# Substitutions in a minibinder against a Mesonia PepSY-like protein

The target was a putative beta-lactamase-inhibitor-like PepSY-like domain-containing protein from Mesonia, possibly represented here by a single domain. Its site comprised strands rich in acidic residues, together with neighbouring loops and helices.

Target sequence: MKLFYFLSIYLLLIACKEEDDHSFTTVPSVVASTFQSNFQNTIGLEWEVAGKNFEAEFELASIEYKALFNKKGELLKYKKDFHYSKLPKHLQQILNENFELHQIDKIEQIHIKGKKYYQLEIEQSFTELKKLFNENGNLINTIPIWD

Starting binder, 74 residues: QEQKSPEEFEQAMQRIDQAMASGQMSPAAAIAEIDRLLAILDAQANPGETMDQLQLRRSIRRRLLRLRERLARQ

Predicted complex (target, then binder):
């Protein structure tokens, strides 16, 4: 009786601990459904809570993505790694005129409500600058950086 | 002096995922293979890289590290 009781408790604690320890986040079924509708054949999908929202991190066609959903399952925004050579031409010129290419650590394309933005991480003097540009190459200060 | 193309790194990551899923590779063996791939990747860095080449190498490195971290949690 005591041994069976301890085994029962041990199994429950292991199950709860494994879910907690692995940073496993359960999302509402409507969020999972919207995710599957927008992104197919993903690899390495992980979910995190982001305030009232749910953030997916995944790979699709060898490209790193993040996507943000509200609890109602609406896709609020998503971003992916992006190539320098595919940036708008005058944004490429701005970057080349102001930075050495090795200073640019990461380039991401962000989609918010059908509009595209370009987020750059730039290494400068022991600090990292993060800048957001629109499709016309204008600096955007009204939208927060998305880490 | 081993060198791998980006496609070869991609195939190697896929093989690790598949071998893990089928039980043919332990997490420890997978981590050792990822560490070998990271060493090959880092040895391929050179100052003559274009911005796209540099971005691709950094992307592959982040993806290898992300896979390694997931496996270390198992």
């Amino acid at each position: 009786m005591k041994l069976f009781y301890f085994l029962s408790i041990y199994l429950l604690l292991i199950a709860c601990k494994e879910e907690d320890d692995h940073s496993f986040t359960t999302v509402p079924s409507v969020v999972a459904s919207t995710f599957q509708s927008n992104f197919q054949n993903t690899i390495g999908l992980e979910w995190e809570v982001a305030g009232k929202n749910f953030e997916a991190e995944f790979e699709l066609a060898s490209i790193e993505y993040k996507a943000l959903f509200n609890k109602k399952g609406e896709l609020l925004k998503y971003k992916k790694d992006f190539h320098y050579s595919k940036l708008p031409k005058h944004l490429q010129q701005i970057l080349n005129e102001n930075f050495e290419l090795h200073q640019i650590d990461k380039i991401e394309q962000i989609h918010i409500k059908g509009k595209k933005y370009y987020q750059l991480e730039i290494e400068q003097s022991f600090t990292e600058l993060k800048k957001l540009f629109n499709e016309n190459g204008n600096l955007i200060n009204t939208i927060p950086i998305w880490d | 002096q081993e060198q791998k193309s980006p496609e070869e790194f991609e195939q190697a990551m896929q093989r690790i995922d598949q071998a893990m899923a089928s039980g043919q590779m332990s997490p420890a063996a997978a981590i050792a293979e990822i560490d070998r791939l990271l060493a090959i990747l880092d040895a391929q860095a050179n100052p003559g890289e274009t911005m796209d080449q540099l971005q691709l190498r950094r992307s592959i490195r982040r993806r290898l590290l992300r896979l390694r971290e997931r496996l270390a949690r198992q």

All structures and binding outcomes were computational predictions, and none was measured. Each candidate was made from, and compared with, the best design so far, called the baseline. All substitutions were in the binder.

1. Arg63 to His ranked far lower than the starting baseline. From helix 3, the arginine had formed a salt bridge with target Glu59, hydrogen-bonded to the Ser62 backbone and rested against both residues and Glu64. Histidine is shorter and mostly neutral, so it probably suited this acidic patch poorly. The candidate could not be placed reliably on the target.

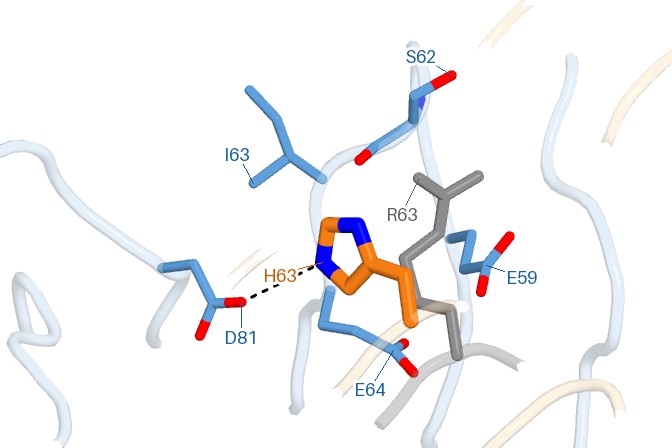
Binder Arg63 to His, with the old side chain in gray, the new one in orange and target residues, including Glu59, Ser62 and Glu64, in blue. These views use one predicted model apiece and draw its polar contacts as dashes; the discussion ignores those that don't recur across predictions.

2. Arg62 to Lys came out far behind in the prediction. This helix 3 arginine had bridged target Glu64 and Asp81 while lying against the like-charged Lys106. Lysine kept the charge but gave no dependable binding geometry, suggesting that engaging both carboxylates required arginine's broad guanidinium group.

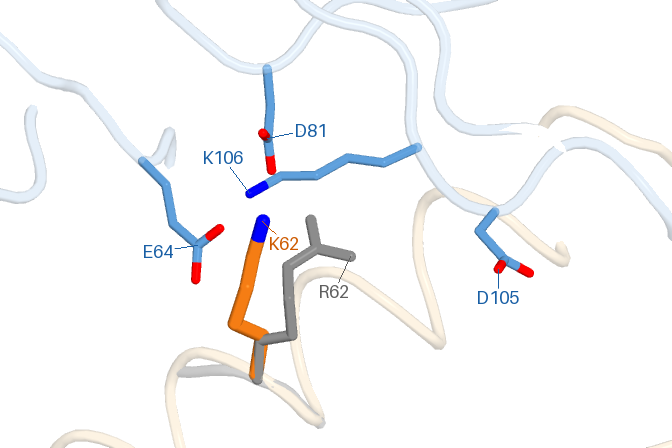
Arg62 to Lys, overlaid on the baseline pose, with target Glu64, Asp81, Asp105 and Lys106.

3. Arg66 to Tyr underperformed severely in silico. Arg66, also in helix 3, had paired with target Glu57 and hydrogen-bonded to the backbones of Gly44 and Glu57. The new complex was uncertain, but a neutral phenol would be unlikely to replace both a positive charge and several hydrogen-bond donors.

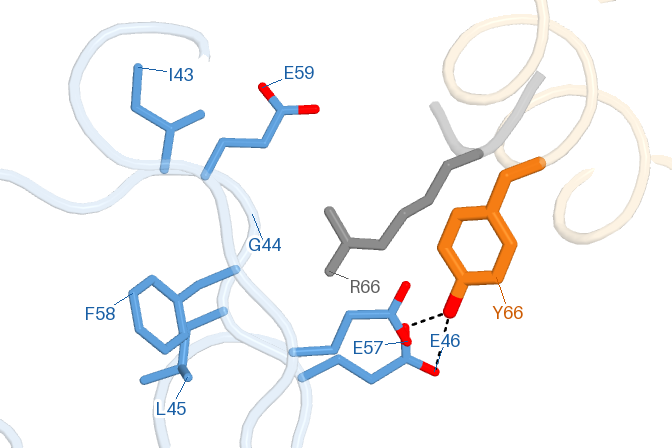
Arg66 to Tyr near target Gly44, Glu46, Glu57 and Glu59.

4. Glu10 to Ser, in helix 1, ranked lower. Serine preserved the hydrogen bond to target Ser62. Elsewhere, binder Gln14 and Asp52 gained contacts with target Ile43 and His83, respectively, while binder Arg73 lost its salt bridge to target Glu46. That loss may have outweighed the gains.

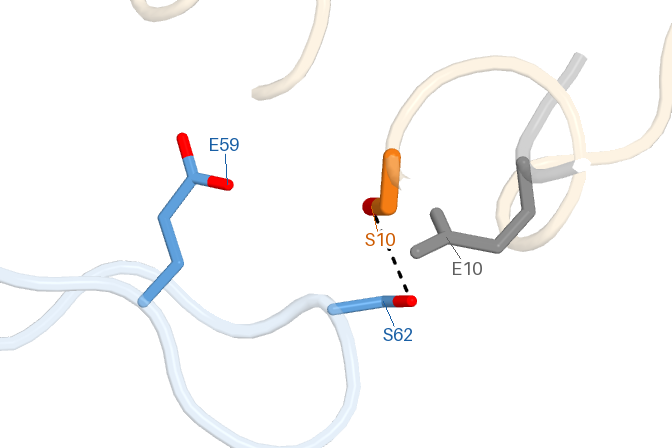
Glu10 to Ser beside target Glu59 and Ser62.

5. Arg62 to Asp fell far behind in the prediction, and its placement was unresolved. The substitution put a short, negative side chain where arginine had joined target Glu64 and Asp81, plausibly turning attraction into repulsion.

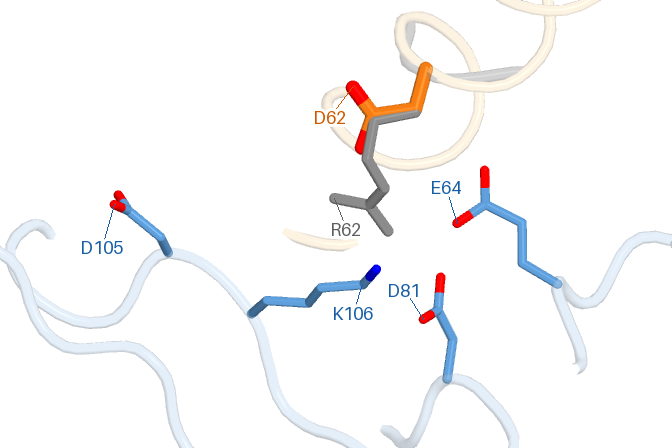
Arg62 to Asp, superimposed on the baseline pose, with target Glu64, Asp81, Asp105 and Lys106.

6. Arg66 to Val ranked far below the baseline and yielded no trustworthy model of the complex. Small, branched and nonpolar, valine presumably could supply neither the salt bridge to target Glu57 nor the neighbouring backbone hydrogen bonds.

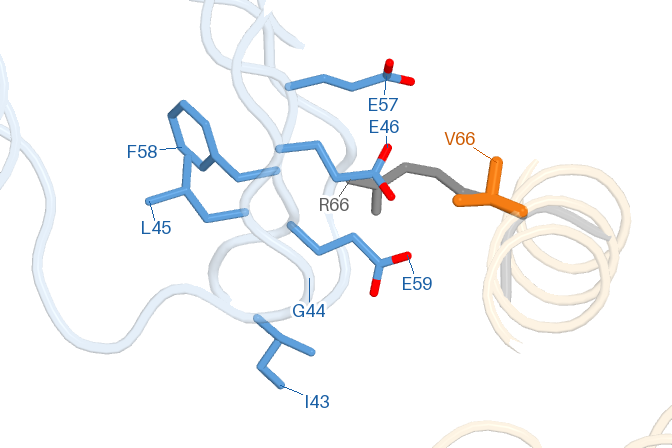
Arg66 to Val, overlaid on the baseline pose, near target Gly44, Glu46 and Glu57.

7. Pro47 to Glu left the ranking essentially unchanged. Neither residue at this loop position made persistent contact with the target, which may explain why added charge and backbone freedom were tolerated. The substitution was not retained.

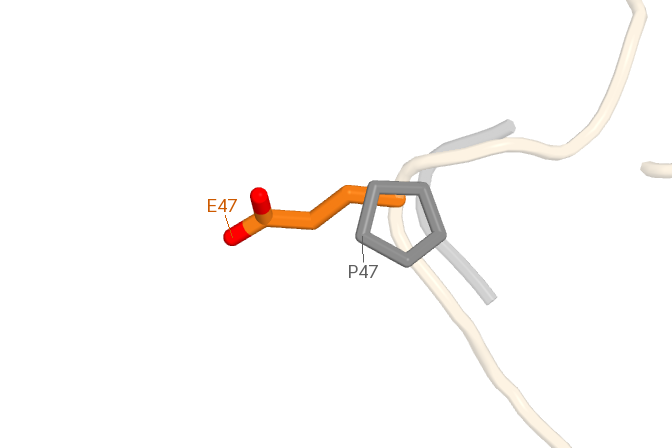
Pro47 to Glu, with no target residue close enough to be drawn.

8. With Arg63 to Asn, the candidate greatly underperformed in silico. Its position on the target was uncertain. Although asparagine can form hydrogen bonds, it is uncharged and probably lacked the reach to span target Glu59, Ser62 and Glu64 as arginine had.

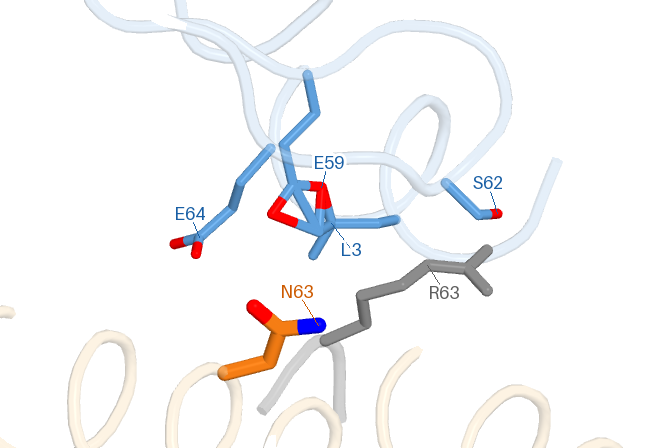
Arg63 to Asn with target Glu59, Ser62 and Glu64.

9. Glu10 to Tyr together with Arg63 to Lys ranked far lower. Both original residues had hydrogen-bonded to target Ser62, and no reliable arrangement emerged for their replacements. Losing Arg63 was a plausible cause, given candidates 1 and 8, but the effects of lysine and tyrosine could not be separated.

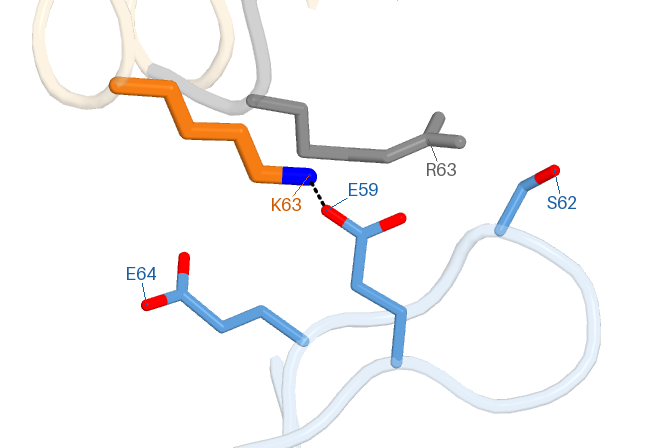
Arg63 to Lys with target Glu59, Ser62 and Glu64.

10. Gly48 to Glu, in a loop, and Leu71 to Ile, in helix 3, together came out about level with the baseline in the prediction. Neither position engaged the target consistently before or after, and the starting design remained the baseline.

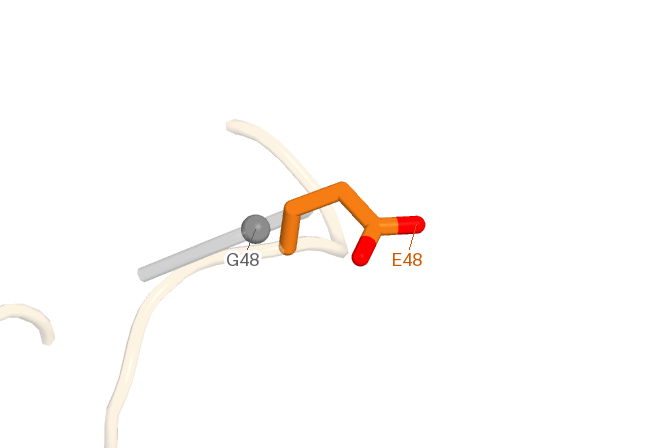
Gly48 to Glu, with no target residue near enough to show.

11. Glu10 to Asn outperformed the baseline in silico and was carried forward. The hydrogen bond to target Ser62 persisted, so the contacts did not explain the gain. A neutral amide might suit an acidic surface better than a carboxylate, but charge removal alone was an insufficient explanation, since serine had ranked lower.

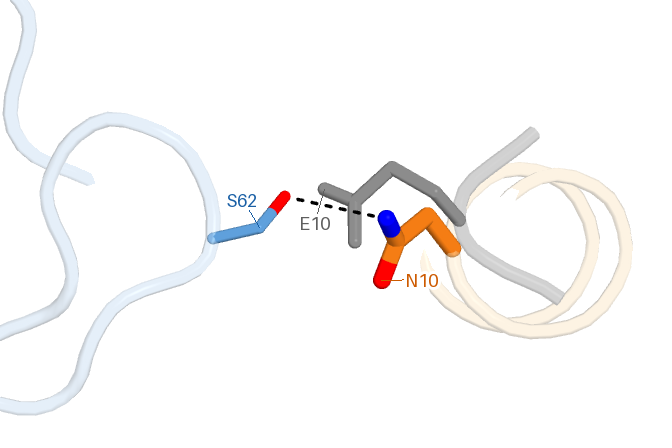
Glu10 to Asn beside target Ser62.

12. Arg66 to Tyr, repeated on the Asn10 baseline, again ranked far lower. In this baseline the arginine formed salt bridges with both target Glu46 and Glu57, alongside its backbone hydrogen bonds. The candidate could not be positioned with confidence, consistent with a continued need for those interactions.

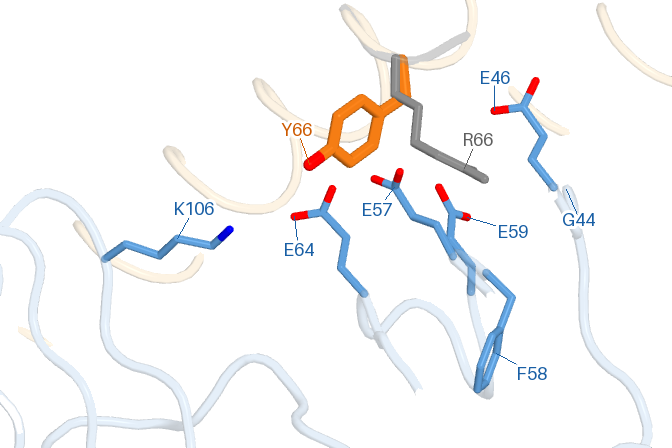
Arg66 to Tyr, superimposed on the baseline pose, near target Gly44, Glu46 and Glu57.

13. Arg66 to Leu came out far behind in the prediction. Leucine only grazed target Glu57 and Glu64 and made none of arginine's polar interactions. A new contact between binder Gln14 and target Ile43 apparently offered little compensation.

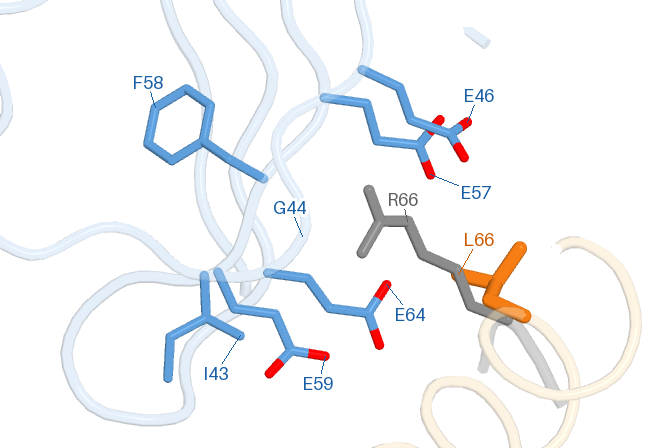
Arg66 to Leu near target Gly44, Glu46, Glu57 and Glu64.

14. Leu67 to Arg ranked higher and joined Asn10 in the baseline. The leucine, in helix 3, had made no lasting target contact, whereas arginine formed a salt bridge with target Glu59. The gain probably came from extending the binder's positive face along the acidic strand.

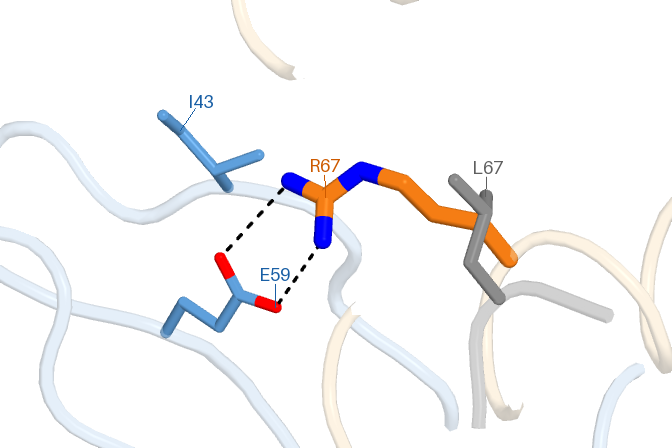
Leu67 to Arg with target Ile43 and Glu59.

15. Met20 to Leu combined with Leu56 to Asp came out ahead in the prediction, and both were kept. Position 20, in helix 1, had no sustained target contact with either side chain. In helix 3, Asp56 hydrogen-bonded to target His83, which leucine had not engaged. Binder Gln55 gained contact with His83 and a hydrogen bond to the target Phe82 backbone while leaving Ile107, and binder Asn10 settled against target Ser62. Binder Arg58 lost its packing against target Asp105, and binder Ser59 its hydrogen bond to target Asp81. The interactions around His83 offered a plausible explanation, although neither substitution was tested alone.

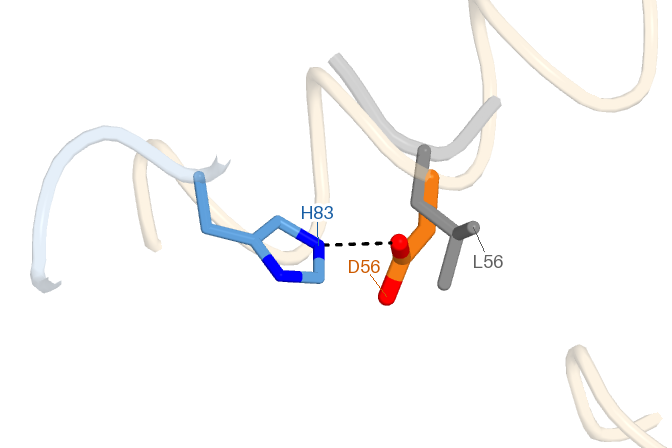
Leu56 to Asp beside target His83.

16. Asp52 to His together with Arg66 to Tyr underperformed in silico, and neither was kept. Asp52, early in helix 3, had hydrogen-bonded to the target Ser85 side chain and the Tyr84 and Ser85 backbones, whereas histidine retained only the contact with target His83. Tyr66 lay against target Glu57 and hydrogen-bonded to Glu46 and the Gly44 backbone, but lacked arginine's salt bridge and backbone bond to Glu57. Losses at either position could have contributed.

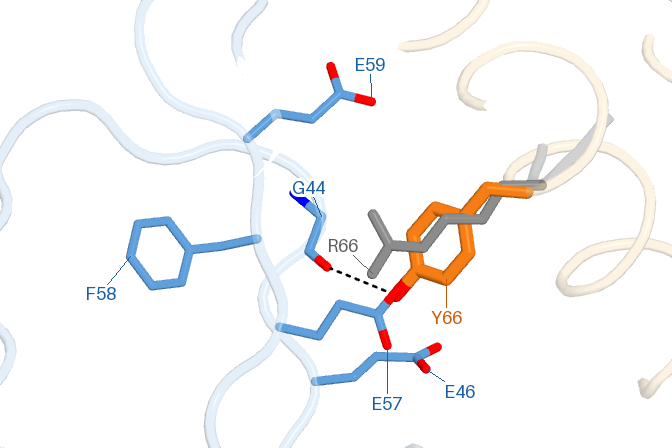
Arg66 to Tyr with target Gly44, Glu46 and Glu57.

Candidate 15 was the best design overall and ranked far higher than the start. It carried Glu10 to Asn, Met20 to Leu, Leu56 to Asp and Leu67 to Arg, and its interface was predicted with confidence.

Final binder sequence: QEQKSPEEFNQAMQRIDQALASGQMSPAAAIAEIDRLLAILDAQANPGETMDQLQDRRSIRRRLLRRRERLARQ

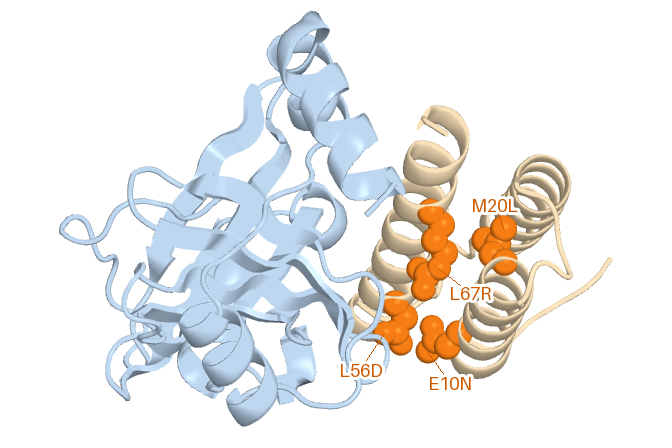
The whole final complex, with the target in pale blue, the binder in pale orange and side chains that differ from the start as orange spheres.

Overall, the predictions favored a helix presenting arginines to the target's acidic strands. In the final model, binder Arg62 paired with target Glu64 and Asp81, Arg66 with Glu57, Arg67 with Glu59, and Arg70 and Arg73 with Glu46. Binder Arg63 lay across target Glu59, Ser62 and Glu64, although without its original salt bridge. Length and hydrogen-bonding geometry appeared to matter alongside charge.

Earlier in that helix, binder Met51 supplied a nonpolar contact with target Tyr84, Leu101 and Ile104, and binder Arg58 paired with target Asp105, though neither position was varied. Binder Asp52, Gln55 and Asp56 provided polar groups that hydrogen-bonded along the target segment from Phe82 to Ser85. On helix 1, asparagine was the preferred residue among those tried at position 10, opposite target Ser62. Substitutions at binder positions 47, 48 and 71 made little difference. The predictions disfavored every candidate that replaced Arg62, Arg63 or Arg66, whether with a shorter polar, acidic, nonpolar or aromatic side chain, or even, at position 62, with lysine alone.